# Fitting a nanobody to an antibiotic biosynthesis monooxygenase

How does a binder grip a surface that mixes exposed aromatic rings, positive charges and open backbone? Rings invite close packing, while charged and polar groups need partners to replace the water they lose. This site on an antibiotic biosynthesis monooxygenase from Bacteroidota presents all three, and the binder is a nanobody.

Target sequence: MIIRIVKMTFLPEGIPDFLSLFEARKSQIRSQEGCTHLELLKDLAQDNIYFTYSYWEDPKYLEQYRNSAFFADTWAKTKALFQDKAQAWSVVREVVLA

Starting nanobody: EVQLAESGGGLVEPGGSLRLSCAASGRLFRKALMGWGRQAPGKQRELVATISTSGYTDYVDSVKGRFTISRDNAKNTVYLQMNSLKPEDTAVYYCNAFVEDARGYIDDSWGQGTQVTVSS

The two are predicted to dock like this:
């Protein structure tokens, strides 16, 4: 199980368009093969920083999604609203406490 | 960085074919997800085809079966073969490269575009 974290820093004036885009695309993202969880997180201190937080059953499904025309289109439209380059991490759970 | 130059656009009748080429430069071509997008008059640019570093291809439904993306890593070139062209395919076509570096920074690049016009 892979956790994918993507940090995005938006131009403040682009935030409404980003939220609208995410609203339009979120169900199709969540329904991708191997996707088991999707959240949009907002930074507590900086109003223009958002994170996507998603779970994938296996690295192959994340790679399949990241190589899709749907992802490329969604990303290109999202990037148009950025203030800074996005950064991403693909991680596994090393330790979990109940 | 990837620098992109498109060619092969033109005027064609409905049902015709065109082949677009994208010459890419830079060390990261072999690590890039390559794609073609298009922007029709008065519309937002949309990605229509992608090809991964391993050769996996994907298409939007509106072009599936008519368009074929391919890449030649030896020539640093991406192609879009467009068959059975329709007036709705009229757009400026842009080459796209998407790269995630080892630090997780994500960037993409677009070329300057090539015009495709489908009309009788």
């Amino acid at each position: 199980m892979i956790i994918r974290i993507v940090k995005m820093t938006f131009l403040p004036e682009g935030i409404p368009d980003f939220l609208s885009l995410f609203e339009a695309r979120k169900s199709q993202i969540r329904s991708q093969e191997g996707c088991t969880h999707l959240e949009l997180l907002k930074d507590l201190a900086q109003d223009n920083i958002y994170f996507t937080y998603s779970y994938w059953e296996d690295p192959k499904y994340l790679e399949q999604y990241r190589n899709s025309a749907f992802f490329a289109d969604t990303w290109a439209k999202t990037k148009a609203l950025f203030q800074d380059k996005a950064q991403a991490w693909s991680v596994v759970r090393e330790v979990v406490l109940a | 960085e990837v620098q992109l130059a498109e060619s092969g656009g033109g005027l064609v009748e409905p049902g015709g074919s065109l082949r677009l080429s994208c010459a890419a430069s830079g060390r990261l071509f072999r690590k890039a997800l390559m794609g073609w997008g298009r922007q029709a008059p008065g519309k937002q640019r949309e990605l229509v085809a992608t090809i991964s570093t391993s050769g996996y291809t994907d298409y939007v439904d509106s072009v599936k079966g008519r368009f074929t993306i391919s890449r030649d890593n030896a020539k640093n070139t991406v192609y879009l073969q467009m068959n059975s062209l329709k007036p709705e395919d009229t757009a400026v076509y842009y080459c796209n490269a998407f790269v995630e570096d080892a630090r997780g920074y994500i960037d993409d690049s677009w070329g300057q575009g090539t015009q495709v016009t489908v009309s009788s």

All structures and binding effects here come from computer prediction, not laboratory testing. Numbering runs sequentially along each chain rather than following an antibody scheme. Substitutions are always in the nanobody, and each variant is built on and compared with the baseline, the best design so far.

## p.Asp58Ile

Q: What would you expect from p.Asp58Ile in CDR2?

A: Expect much weaker binding. Asp58 packs against target Ser68 and hydrogen-bonds to the backbone of target Ala69. Isoleucine's side chain cannot make that bond, which may explain why no reliable complex emerges.

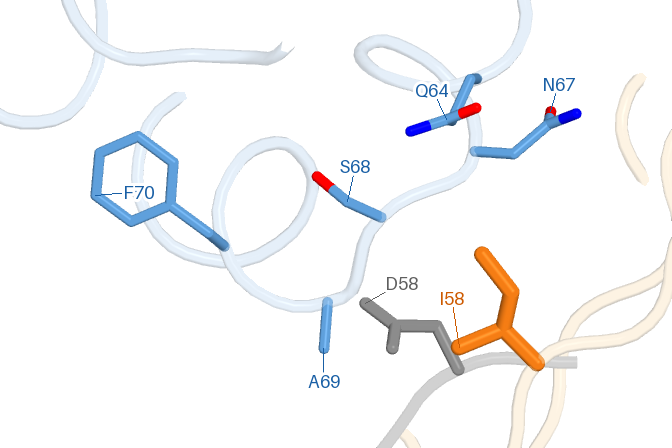
The p.Asp58Ile site near target Ser68 and Ala69, with the old side chain gray, the new one orange and target residues blue. Dashes in these pictures mark polar contacts in a single prediction; the text goes by what most predictions agree on, which may be fewer bonds.

## p.Asp108Tyr

Q: How would you summarise the effect of p.Asp108Tyr in CDR3?

A: Sharply reduced predicted binding. Asp108 meets target Lys79 through packing, a salt bridge and a hydrogen bond from its own backbone. The variant's pose is uncertain, but a bulky, neutral ring plausibly suits that lysine poorly.

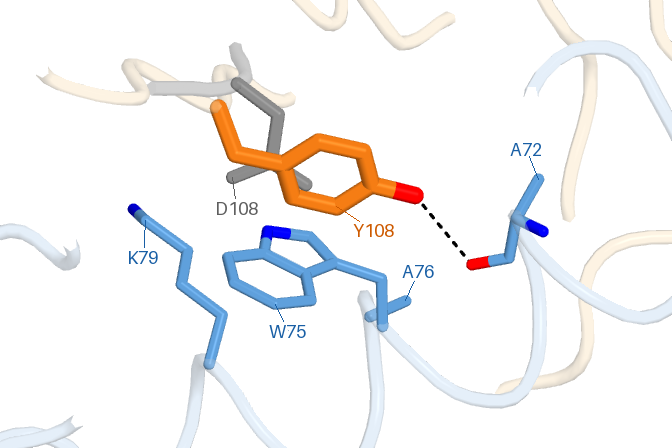
Close-up of p.Asp108Tyr with target Trp75, Ala76 and Lys79.

## p.Tyr105Leu

Q: True or false: p.Tyr105Leu in CDR3 costs binding.

A: True; the predicted loss is large. Tyr105 rests against target Gln87, whereas the leucine variant finds no convincing placement. A branched chain may be a poor replacement for the flat ring and its hydroxyl.

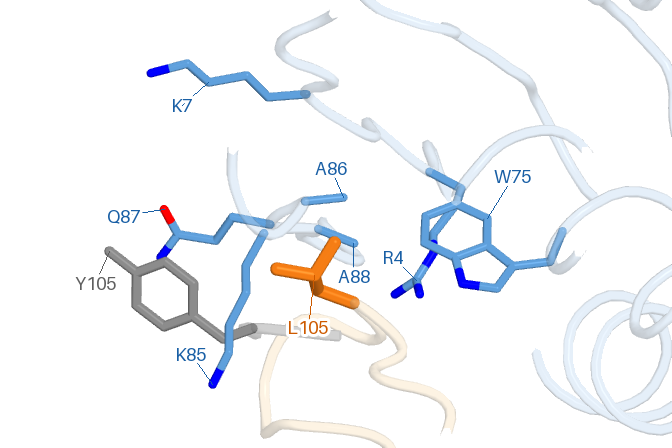
The p.Tyr105Leu variant laid onto the baseline pose, near target Lys85 and Gln87.

## p.Thr50His/p.Tyr56Phe

Q: Does p.Thr50His/p.Tyr56Phe in CDR2 help or hurt?

A: It hurts predicted binding badly, leaving no dependable pose. Thr50 hydrogen-bonds to the backbone of target Asn67 and Ala69, while Tyr56 only grazes that asparagine. Crowding by histidine is a reasonable suspect, but the pair is not separated.

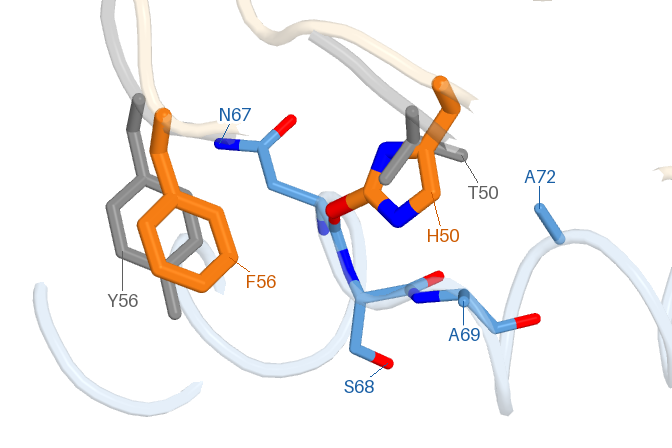
Close-up of p.Thr50His/p.Tyr56Phe with target Asn67, Ser68 and Ala69.

## p.Tyr59Met/p.Asp108Glu

Q: What should we expect from p.Tyr59Met/p.Asp108Glu, in CDR2 and CDR3?

A: Expect stronger binding; both substitutions enter the baseline. Tyr59 skims target Ala69, and Met59 makes no lasting contact. Glu108 keeps the packing and backbone hydrogen bond with target Lys79 and adds packing on target Trp75 and Ala76.

Glutamate's extra reach may outweigh the disappearance, in this model, of the salt bridges from nanobody positions 107 and 108 to that lysine. Neither substitution can take sole credit.

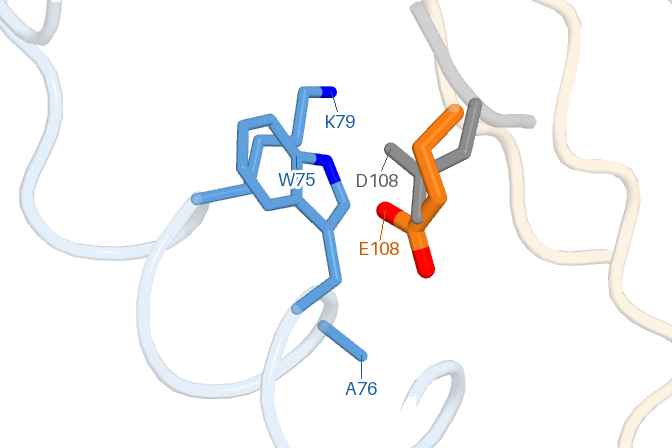
Close-up of p.Asp108Glu with target Trp75, Ala76 and Lys79.

## p.Ser52Ile/p.Tyr105Ile

Q: In brief, what does p.Ser52Ile/p.Tyr105Ile do?

A: It greatly reduces predicted binding, and the docking becomes unreliable. Ser52 in CDR2 touches target Asn67. Tyr105 now packs on target Lys85 and Gln87, hydrogen-bonding to the latter. Either branched, nonpolar replacement could be a poor match for these polar neighbours.

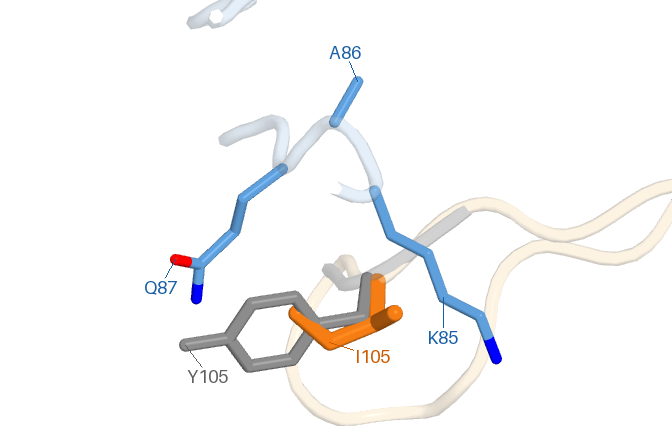
Close-up of p.Tyr105Ile with target Lys85, Ala86 and Gln87.

## p.Asp58Ser/p.Phe98Asn

Q: True or false: p.Asp58Ser/p.Phe98Asn gives up some binding.

A: True; predicted binding falls steeply, with no trustworthy pose. Serine may be too short for Asp58's bond to target Ala69. Asparagine lacks the ring that Phe98, in CDR3, sets against target Phe71 and Trp75. Either change could be responsible.

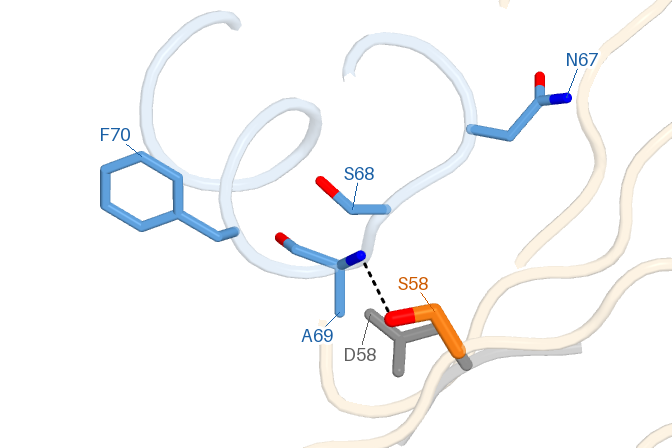
Close-up of p.Asp58Ser with target Ser68 and Ala69.

## p.Ile106Gln

Q: Is p.Ile106Gln in CDR3 a help or a hindrance?

A: A major hindrance to predicted binding on this baseline. Ile106 packs on target Trp75 and pairs backbone to backbone with target Ala86. Glutamine brings a polar amide into that setting, and the variant yields no firm pose to explain the loss.

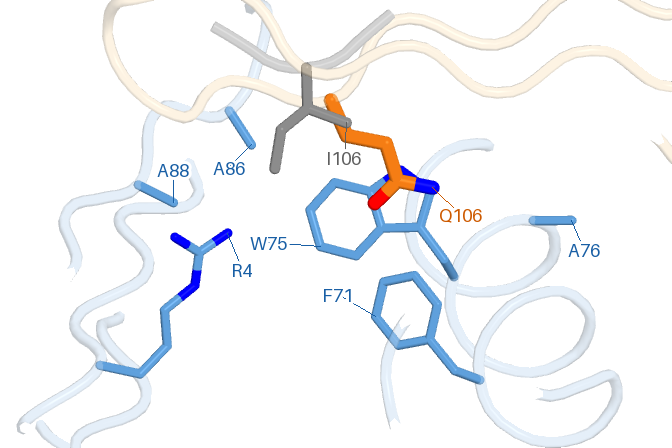
The p.Ile106Gln variant laid onto the baseline pose, near target Trp75 and Ala86.

## p.Thr53Pro/p.Phe98His

Q: What would you expect if the nanobody carried p.Thr53Pro/p.Phe98His?

A: Expect tighter binding, and both are carried forward. Thr53 in CDR2 has no stable target contact, while Pro53 just brushes target Asn67. His98 packs on target Phe71 and Trp75, as phenylalanine does. Proline might stiffen the loop and histidine offers a more polar ring, but the contacts do not explain the gain.

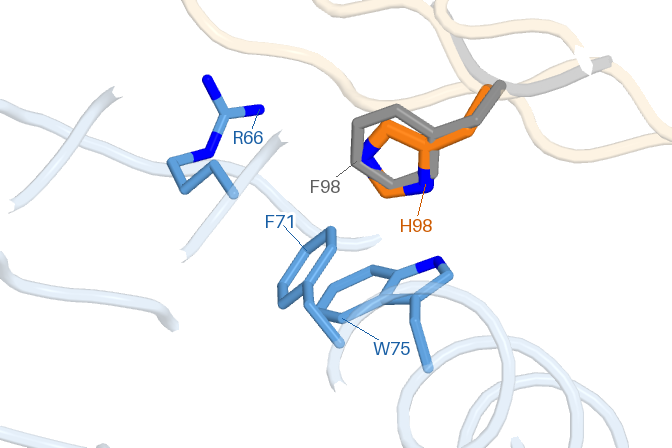
Close-up of p.Phe98His with target Arg66, Phe71 and Trp75.

## p.Ile106Gln with Pro53 and His98

Q: How would you sum up p.Ile106Gln on this baseline?

A: Enhanced predicted binding, so Gln106 joins the baseline. It preserves isoleucine's packing on target Trp75 and backbone bond with target Ala86, while adding packing on that alanine and a hydrogen bond to target Arg66.

The same substitution fares very differently before Pro53 and His98 arrive. Perhaps histidine, which also touches target Trp75, makes the surroundings more hospitable to an amide, although proline could contribute too.

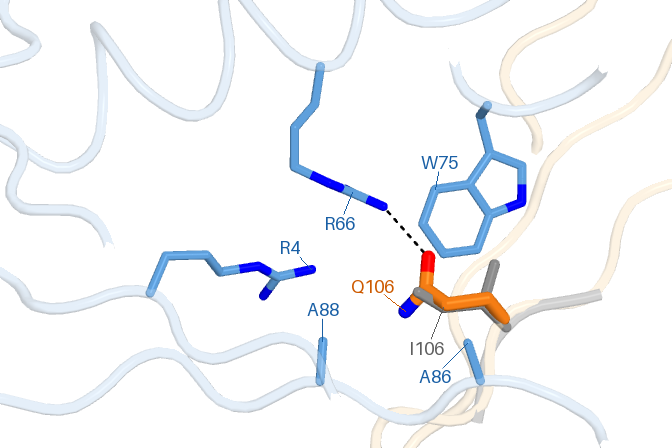
Close-up of p.Ile106Gln with target Arg66, Trp75 and Ala86.

## p.Gly104Asn/p.Gln106Ile

Q: True or false: p.Gly104Asn/p.Gln106Ile in CDR3 sacrifices binding.

A: True; predicted binding drops. Asn104 keeps glycine's backbone bond with target Ala88 and adds packing on target Trp89. Ile106 packs on target Trp75 and Ala88 but forfeits the hydrogen bond to target Arg66, and nanobody Asp58 stops packing on target Ala69. Undoing the glutamine could account for the decline, so asparagine's own effect is unclear.

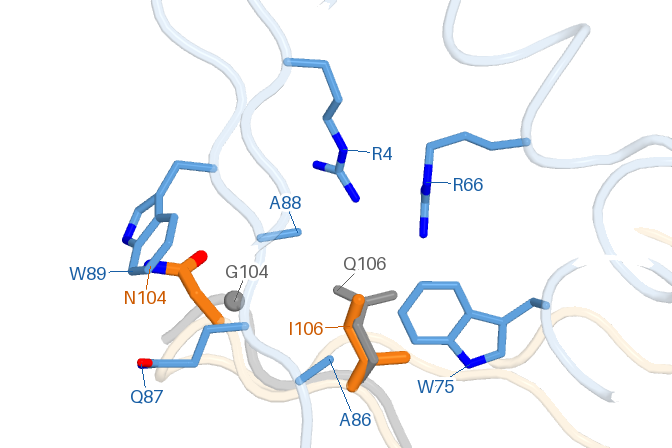
Close-up of p.Gly104Asn/p.Gln106Ile with target Arg66, Trp75, Ala88 and Trp89.

## p.Ser52Ala

Q: Does p.Ser52Ala help or hurt?

A: Neither; predicted binding is about the same, and the baseline keeps serine. Both residues pack on target Asn67, which nanobody Tyr56 also packs against in the variant. The serine hydroxyl appears dispensable.

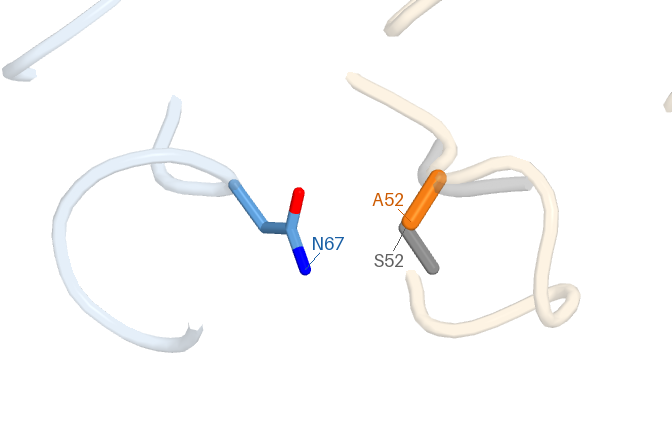
Close-up of p.Ser52Ala with target Asn67.

## p.Tyr105Trp/p.Glu108Pro

Q: What might we expect of p.Tyr105Trp/p.Glu108Pro?

A: Expect far weaker binding, with no settled pose. Tryptophan may be too large for Tyr105's place against target Lys85 and Gln87. Proline restricts the backbone and removes Glu108's charge, which forms a salt bridge with target Lys79 in the current baseline. Their separate effects are unknown.

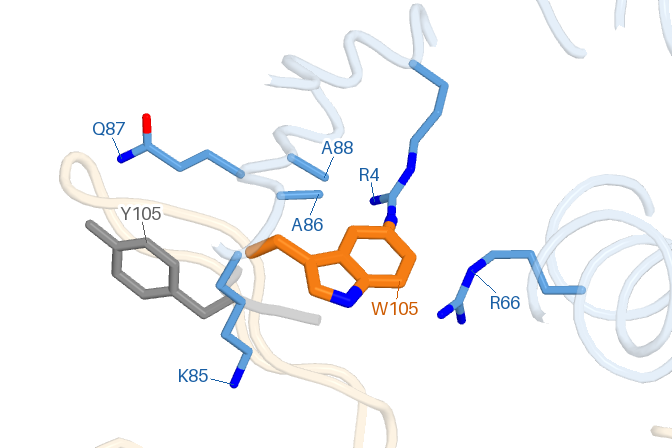
Close-up of p.Tyr105Trp with target Lys85 and Gln87.

## p.Glu100Val

Q: What is the consequence of p.Glu100Val in CDR3?

A: Greatly reduced predicted binding. Glu100 forms salt bridges with target Arg4 and Arg66. Valine cannot balance either positive charge, a likely reason the model fails to place the nanobody with confidence.

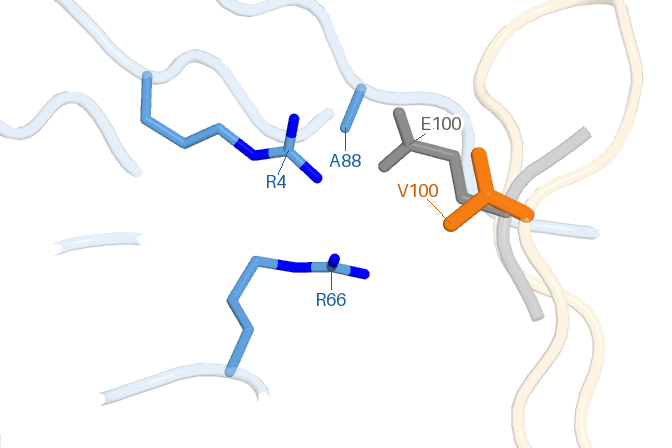
The p.Glu100Val variant laid onto the baseline pose, near target Arg4 and Arg66.

## p.Glu100Tyr/p.Tyr105His

Q: True or false: p.Glu100Tyr/p.Tyr105His weakens binding.

A: True, and severely so in the prediction, where the pose is doubtful. Tyrosine removes the charge facing target Arg4 and Arg66, while histidine offers target Lys85 and Gln87 a smaller ring. The missing charge may suffice, so this says little about histidine.

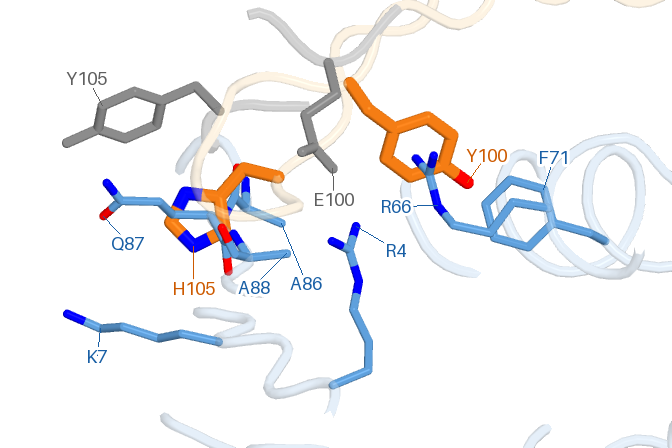
The p.Glu100Tyr/p.Tyr105His variant laid onto the baseline pose, near target Arg4, Arg66 and Gln87.

## p.His98Val

Q: Will p.His98Val help or hurt?

A: It hurts predicted binding greatly, and no credible complex results. Histidine and phenylalanine both pack on target Phe71 and Trp75 from this position. Short, branched valine probably cannot reproduce a ring's broad contact.

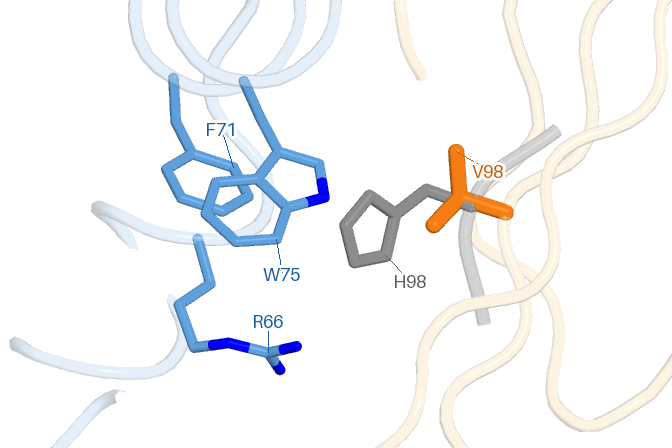
Close-up of p.His98Val with target Phe71 and Trp75.

## The resulting design

The best design carries p.Thr53Pro/p.Tyr59Met/p.Phe98His/p.Ile106Gln/p.Asp108Glu. It is predicted to bind far better than the starting nanobody, with a confidently modelled interface.

Final nanobody: EVQLAESGGGLVEPGGSLRLSCAASGRLFRKALMGWGRQAPGKQRELVATISPSGYTDMVDSVKGRFTISRDNAKNTVYLQMNSLKPEDTAVYYCNAHVEDARGYQDESWGQGTQVTVSS

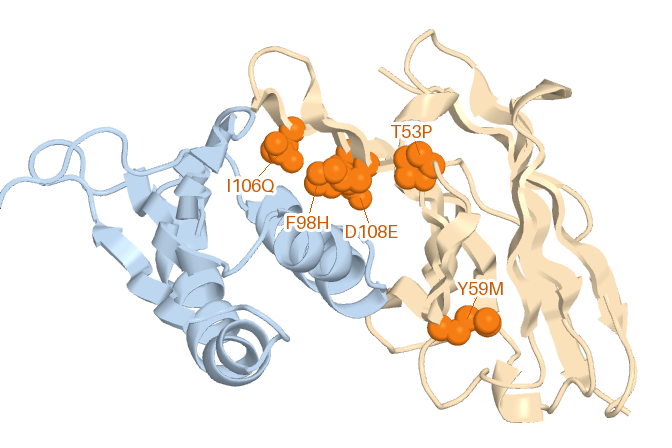
The whole final complex, with the target pale blue, the nanobody pale orange and side chains that differ from the start as orange spheres.

## What this target wants

In CDR3, the predictions favor Glu100 facing target Arg4 and Arg66, a ring at 98 against target Phe71 and Trp75, and Tyr105 against target Lys85 and Gln87. They also favor an acid at 108 beside target Lys79, with glutamate adopted alongside Met59. Gln106 is preferred only with Pro53 and His98 present. Positions 104 and 106 pair with the backbone of target Ala88 and Ala86.

In CDR2, the modelled interface relies on Thr50 and Asp58 hydrogen-bonding to the target backbone at Asn67 and Ala69, while position 52 accepts serine or alanine. Framework residues Arg45, Leu47 and Trp110 add contacts along the target helix, though none is varied.

The predictions argue against replacing the acids at 58, 100 or 108 with hydrophobic side chains, or the rings at 98 and 105 with branched ones. Because a substitution's effect can reverse as the design changes, it is worth judging again on each new baseline.